The starting design is a 66-residue minibinder that rests its second and third helices against a STAS domain-containing protein from Orbaceae.

Target, possibly one domain of the full protein: MSQSVQWQKQQQTLVLSGVLDRNTLNTIWQETDIAQNMQSIDVSALTRVDSAGLALLAYYCTHHDIALRGVSSQLSTLIELYNLSTVIKVQ

Starting binder: SEKEIIRELEKLEKQIKEMLKKGKASKEEVIEIVPKVFDFLANNDLPEKYSKKLRKLLFELLKSNQ

The two are predicted to dock like this:
Amino acid sequence: MSQSVQWQKQQQTLVLSGVLDRNTLNTIWQETDIAQNMQSIDVSALTRVDSAGLALLAYYCTHHDIALRGVSSQLSTLIELYNLSTVIKVQ
Amino acid sequence: SEKEIIRELEKLEKQIKEMLKKGKASKEEVIEIVPKVFDFLANNDLPEKYSKKLRKLLFELLKSNQ
Repeated sequence: MSQSVQWQKQQQTLVLSGVLDRNTLNTIWQETDIAQNMQSIDVSALTRVDSAGLALLAYYCTHHDIALRGVSSQLSTLIELYNLSTVIKVQ
Repeated sequence: SEKEIIRELEKLEKQIKEMLKKGKASKEEVIEIVPKVFDFLANNDLPEKYSKKLRKLLFELLKSNQ
């Protein structure tokens, strides 16, 4: 597979890497307990996030009270574009 | 056309309102509808009154799963 997303738990941080989009998000989606006991999601190693990937991040941030870490300027622009700063906590 | 854009807007709003009426949207429903709303807003130049209304409904949906 030429594009994928990977995840790894490091203590209370869920670290994501690779591409998070409508074609890859099922790797995260299918993990039933992936967000349990997580305080943050580190997105610094994501190379691409589309609208479906952003929806998944917003879901975890609001549903599990999780903050994003390592937000790139490109991702920050998308968060501001959709006015999501009120529902997504960025550290 | 503008008429088709407004029709699509009203369809999205109806879907979100029905999910909110049920009290809680499932994880599957959220990941299906939220990207459609994001893409719709990104691909269409809407007057602010329409885009603001749609974003408000979207935020209510996201918060309803808490």

On binder helix 2, K27, V30 and I31 meet the target around W29 and Y59, V34 and P35 cover target A55, and F38 sits among target S51, L54, A55, Y82 and L84. Binder D39 forms a salt bridge with target R22. Helix 3 reaches target A58, T62 and the loop holding N83, L84 and V87.

All complexes here are modelled, so structures and binding outcomes are predictions, not measurements. Each mutant is made from and compared with the best design so far, called the template. Substitutions are always in the binder.

Binder I31 touches target L25, W29, A55 and L56, F38 occupies its largely hydrophobic pocket, and A42 grazes target Y82. What does I31T/F38I/A42F do to the interaction?

Prediction: It loosens the interaction. The mutant has no reliable modelled placement, and none of the three substitutions can be blamed individually.

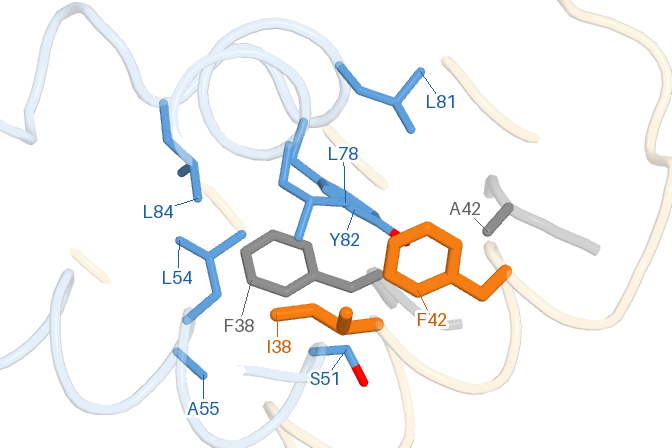
F38I and A42F near target L54, L81 and Y82, with old side chains gray, new ones orange and target residues blue. Dashes in these pictures mark polar contacts in a single prediction; the description keeps to bonds found in a majority of the models.

What would you expect F38V alone to do to binding, given that the binder's ring touches target S51, L54, A55, Y82 and L84?

Prediction: Probably weaken it. No dependable pose emerges, but valine is plausibly too short to fill the space the ring occupies.

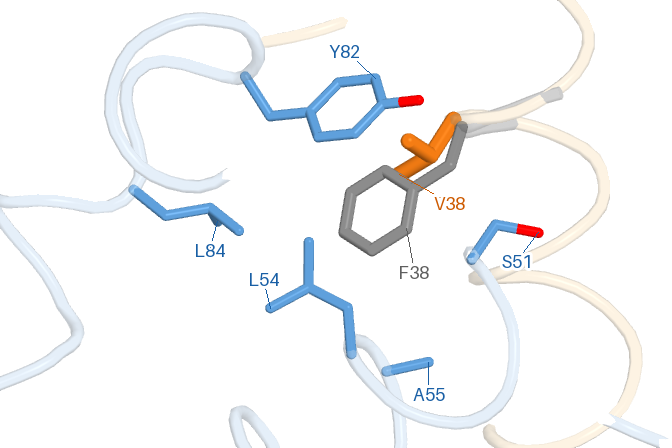
F38V overlaid on the template's pose, among target S51, L54, A55, Y82 and L84.

Binder V30 leans on target Y59. Gain, loss or no change from V30L?

Prediction: A gain, and this mutant becomes the template. Leucine still meets target Y59, while binder D39 loses its salt bridge to target R22. These contacts do not explain the improvement.

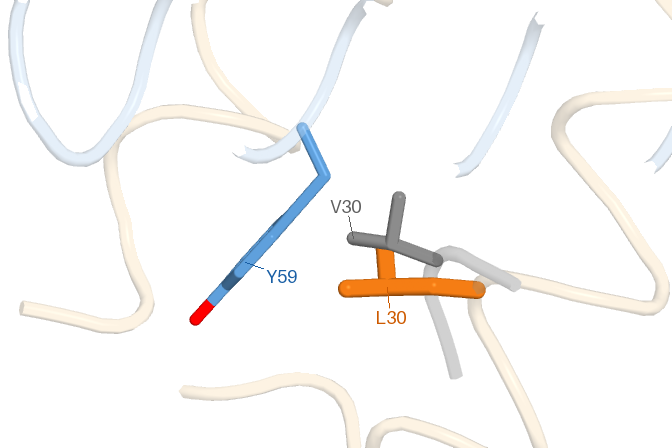
V30L beside target Y59.

In this template, binder P35 lies against target S51, A52 and A55. P35A: keep or toss?

Prediction: Keep; modelled binding improves, and P35A joins V30L. Alanine touches target S51 and A52, and binder I31 leaves target L25. Alanine may help by restoring a helical backbone hydrogen bond that proline cannot donate, while remaining small.

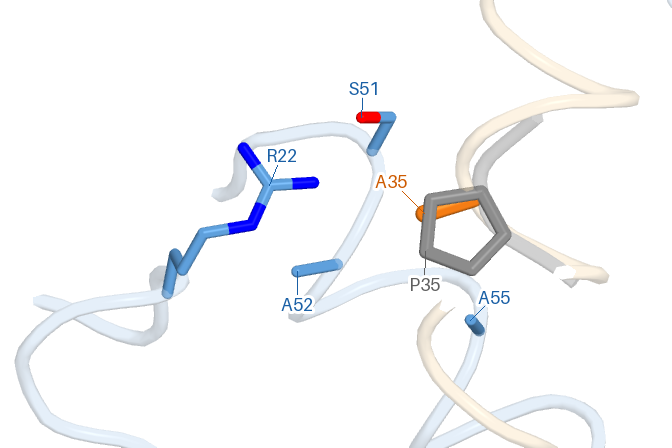
P35A with target R22, S51, A52 and A55.

Binder F38 now contacts target L54, A55 and L84. Is F38M a mutant you would regret ordering?

Prediction: Probably; computed binding gets much worse. Methionine reaches those residues plus target S51 and Y82. Among other shifts, the binder's D39 salt bridge returns, but its I31, A35 and L62 lose target A52, S51 and A58, respectively. The flexible chain may seat this template differently, though the contacts do not clearly account for so large a loss.

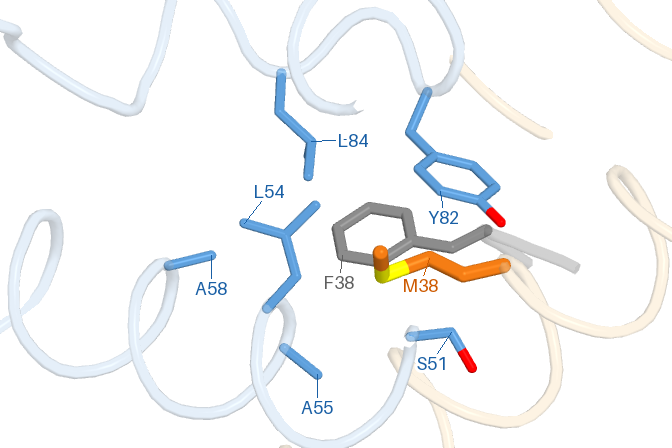
F38M among target S51, L54, A55, A58, Y82 and L84.

Binder K27 touches target W29, I31 touches target W29, A52, A55 and L56, and A35 touches target S51 and A52. Can you say what K27R/I31V/A35R does to the interaction?

Prediction: It loosens it greatly, leaving no trustworthy pose. Arginine may crowd the site that alanine fits, but its effect cannot be separated from the other two.

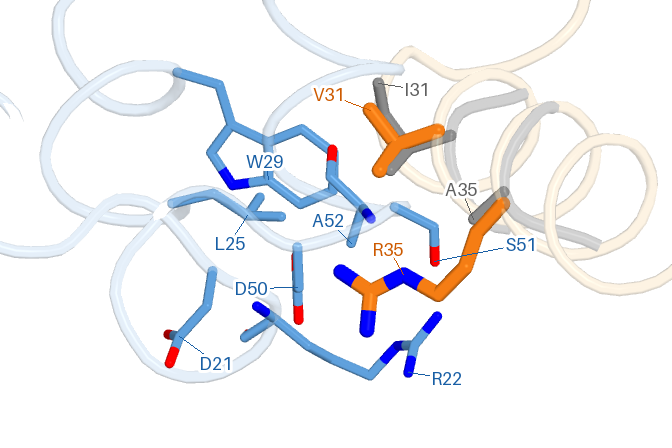
I31V and A35R overlaid on the template's pose, near target R22, L25, W29, S51 and A52.

Binder K27 rests on target W29, L30 only brushes target Y59, and F59 lies on target V87. How would you expect K27M/L30I/F59K to affect binding, if at all?

Prediction: It probably strengthens it greatly, and all three substitutions enter the template. M27 spans target W29, Y59 and Y60, I30 packs against target Y59, and K59 keeps target V87 while hydrogen bonding to the backbone of N83. Binder F38 also gains a backbone hydrogen bond with target Y82. Fuller nonpolar coverage of the aromatic patch and the new hydrogen bonds may both contribute, so the credit belongs to the set.

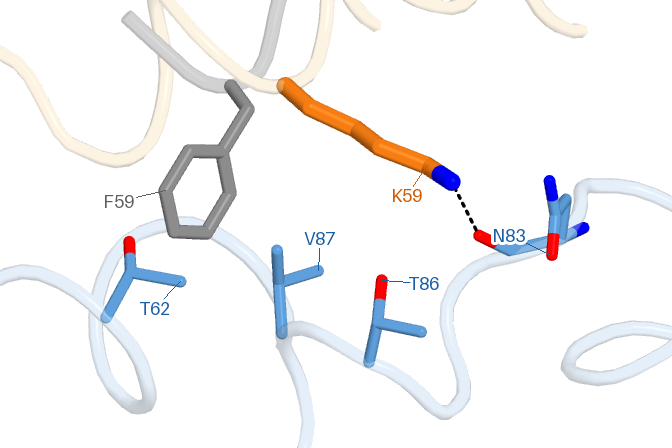
F59K with target T62, N83, T86 and V87.

Binder E28 lies against target W29. Does the charge reversal E28R bring a gain, a loss or no change?

Prediction: Essentially no change, so the template keeps E28. Arginine touches the same tryptophan, suggesting that charge matters little here.

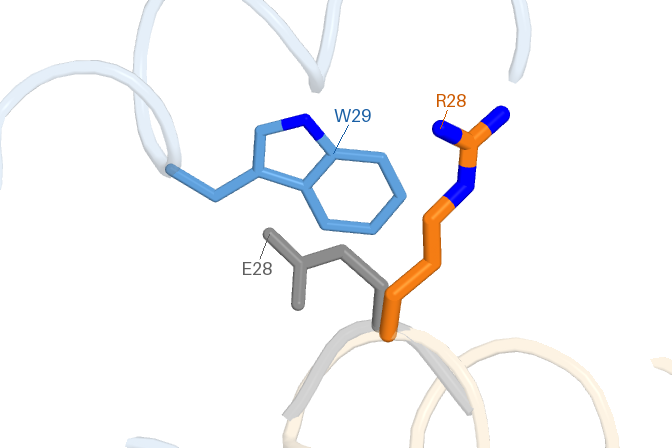
E28R beside target W29.

Binder I31 nestles among target W29, A55, L56 and Y59. Would you keep or toss I31M?

Prediction: Toss; expected binding worsens sharply. The mutant cannot be placed with confidence. Both side chains are hydrophobic, so the site may depend on isoleucine's compact, branched shape.

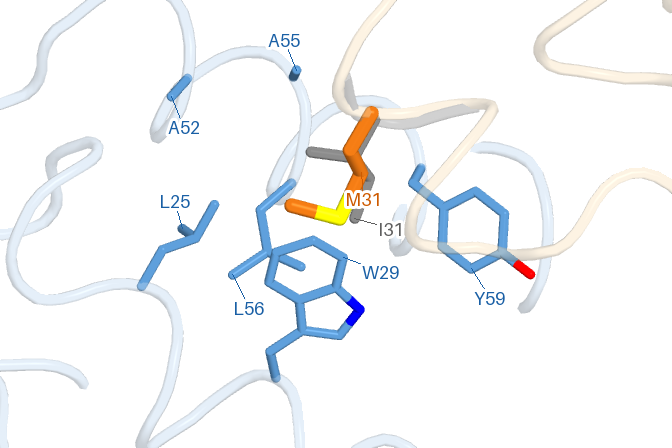
I31M among target L25, W29, A52, A55, L56 and Y59.

In the current template, binder F38 contacts target S51, L54, A55, Y82 and L84, with a backbone hydrogen bond to Y82. Would you regret ordering F38M in this background?

Prediction: Not really; computed binding is about the same, and F38 stays. Methionine retains all those contacts except target L84. Binder R55 picks up target Y82 and N83, and binder L58 also reaches Y82. This support from helix 3 may explain why a substitution that is costly in the earlier template is tolerated here.

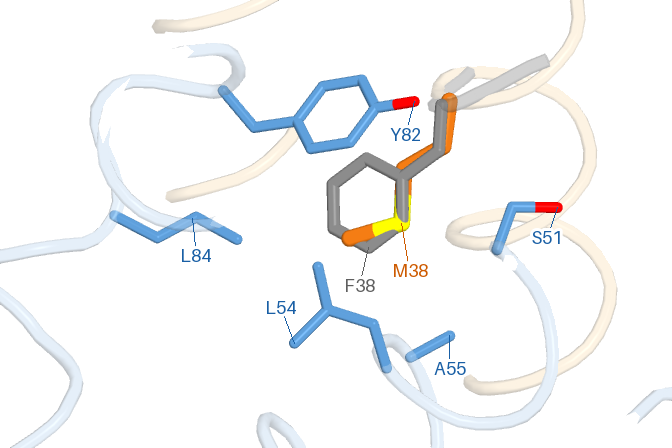
F38M with target S51, L54, A55, Y82 and L84.

Beside binder F38 in its pocket, L41 touches target Y82, while K59 bonds to the backbone of target N83 and touches V87. What does F38N/L41F/K59R do to the interaction?

Prediction: It loosens it severely, and no credible pose remains. Polar asparagine in a hydrophobic pocket is a reasonable suspect, although this mutant does not isolate it.

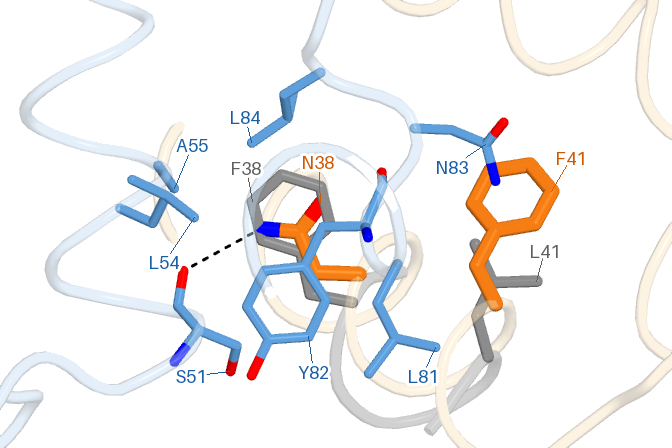
F38N and L41F near target L54, A55, L81, Y82 and L84.

Binder M27 covers target W29, Y59 and Y60, I30 meets target Y59, and K63 skims target V87. What do you expect M27R/I30K/K63W to do to binding strength?

Prediction: Probably reduce it a great deal. R27 bonds to the backbone of target W29 and touches W29 and Y59, but not Y60. K30 keeps target Y59 and bonds to H63, while W63 meets target T62. Placing two charges against the aromatic patch may cost more than the hydrogen bonds repay, though W63 could share the blame.

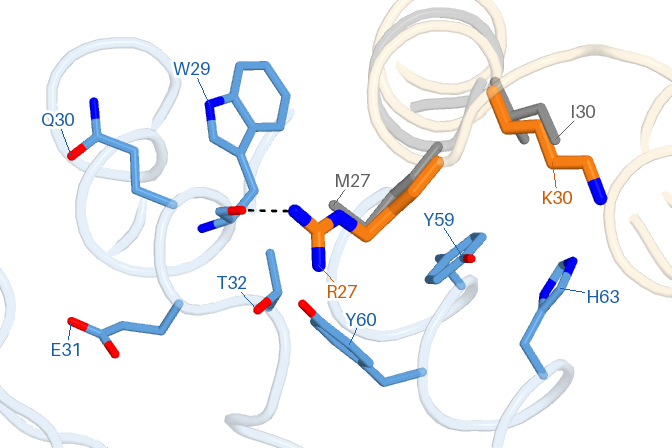
M27R and I30K with target W29, Y59, Y60 and H63.

Binder K59 hydrogen bonds to the backbone of target N83 and rests on V87. Gain, loss or no change from K59L?

Prediction: No appreciable change, and K59 remains. Leucine keeps target V87 without the hydrogen bond, which suggests that this bond is dispensable.

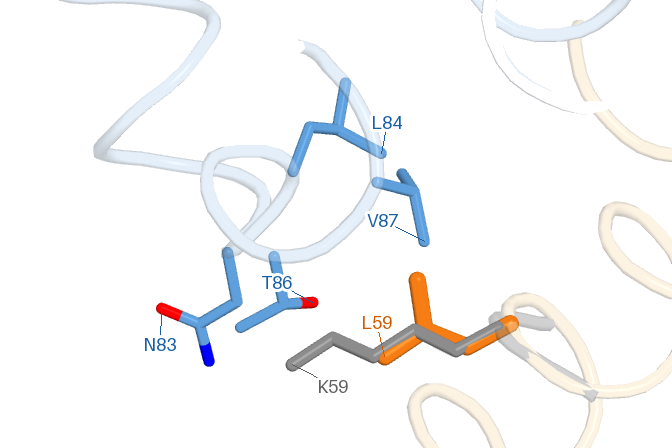
K59L beside target N83, L84, T86 and V87.

Binder A35 touches target A52, F38 fills the pocket by target Y82, and S64 makes a backbone hydrogen bond with target H63. A35Y/F38A/S64N: keep or toss?

Prediction: Toss; modelled binding is far poorer, with no reliable placement. Tyrosine may crowd one site while alanine leaves another empty, but their separate effects are unknown.

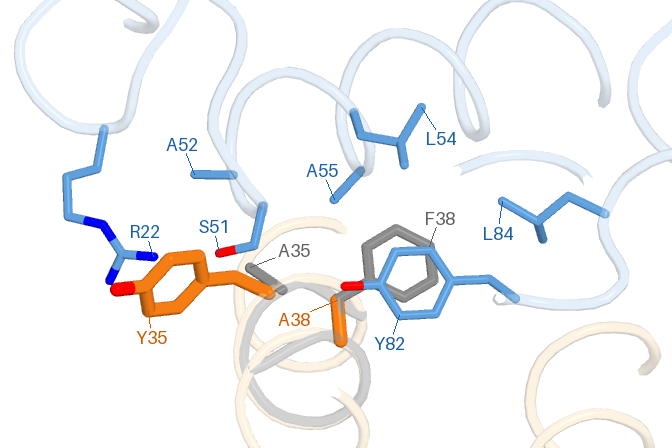
F38A and A35Y overlaid on the template's pose, near target S51, A52, A55, Y82 and L84.

Binder M27 lies across target W29, Y59 and Y60. Is M27R alone an order you would regret?

Prediction: Probably; expected binding gets worse. Arginine packs against target W29 and Y59 and hydrogen bonds to Y60 and the W29 backbone. Those bonds may not offset the cost of drawing a charged group out of water onto a patch that methionine suits.

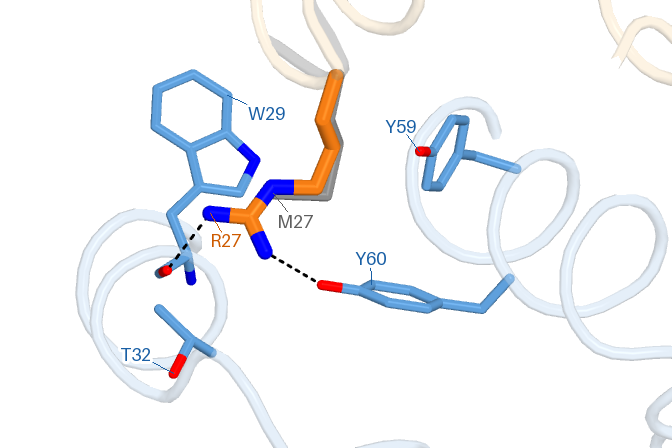
M27R with target W29, T32, Y59 and Y60.

Binder E28 touches target W29, A35 touches target A52, and L61 scarcely reaches target H63. What happens to the interaction with E28V/A35L/L61F?

Prediction: It loosens. L35 contacts target S51, A52 and A55, but neither V28 nor F61 holds a lasting contact. Binder M27 trades target Y59 and Y60 for L25 and N26, and binder I31 trades target W29 for L25. Together, the substitutions seem to shift helix 2 away from the aromatic patch.

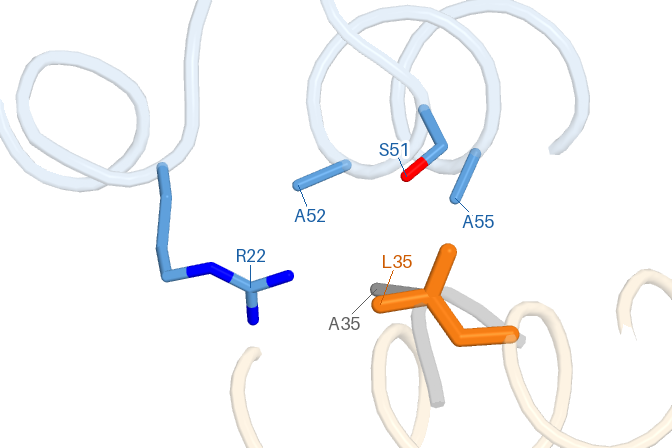
A35L with target R22, S51, A52 and A55.

Binder I30 sits against target Y59. What effect, if any, would you expect I30R to have on binding?

Prediction: It probably weakens it greatly. Arginine replaces the packing with a hydrogen bond to target Y59. Binder L62 loses its backbone hydrogen bond with target T62, which binder K63 now touches. The tyrosine appears better served by a nonpolar neighbour.

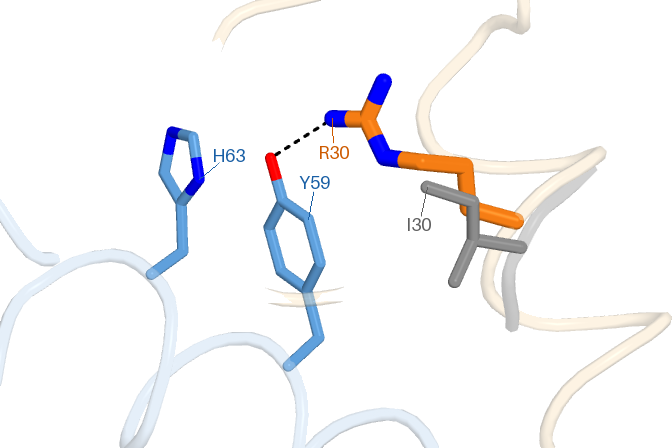
I30R beside target Y59 and H63.

The best design overall carries K27M/V30I/P35A/F59K relative to the start. It is predicted to bind far better, with a confidently modelled interface.

Final binder: SEKEIIRELEKLEKQIKEMLKKGKASMEEIIEIVAKVFDFLANNDLPEKYSKKLRKLLKELLKSNQ

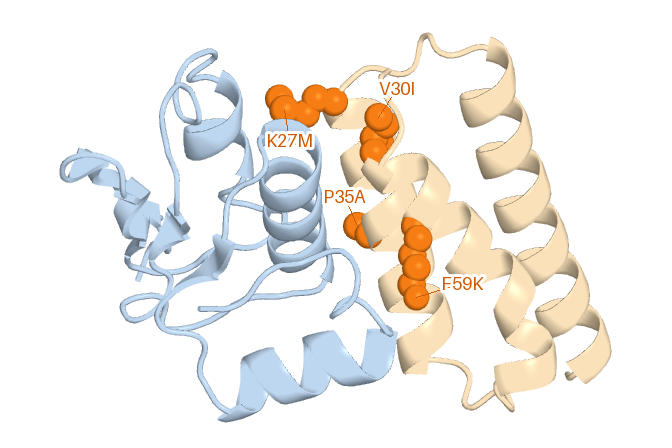
The whole final complex, with the target pale blue, the binder pale orange and side chains that differ from the start as orange spheres.

The predictions favor a binder that covers the target's W29, Y59 and Y60 with nonpolar side chains from helix 2: methionine at 27 and isoleucine at 30 and 31. Further along, they favor a small, helix-friendly alanine at binder position 35, facing target A52, and a large hydrophobic residue at 38 for the pocket lined by target L54, A55, Y82 and L84. Phenylalanine is the safer choice there, since methionine matches it in only one of two backgrounds.

The final model also has binder V34 on target A55, D39 paired with target R22, and L62 against target A58, Y59 and T62, though no mutant tests these positions. The binder has some freedom at 28, where glutamate and arginine fare alike, and at 59, where lysine and leucine do.

The predictions argue against arginine at binder positions 27 and 30, even when it adds hydrogen bonds, and against methionine at 31 or valine at 38. Bulky residues at 35 and tiny or polar ones at 38 also look unfavorable, although that evidence comes only from combined substitutions.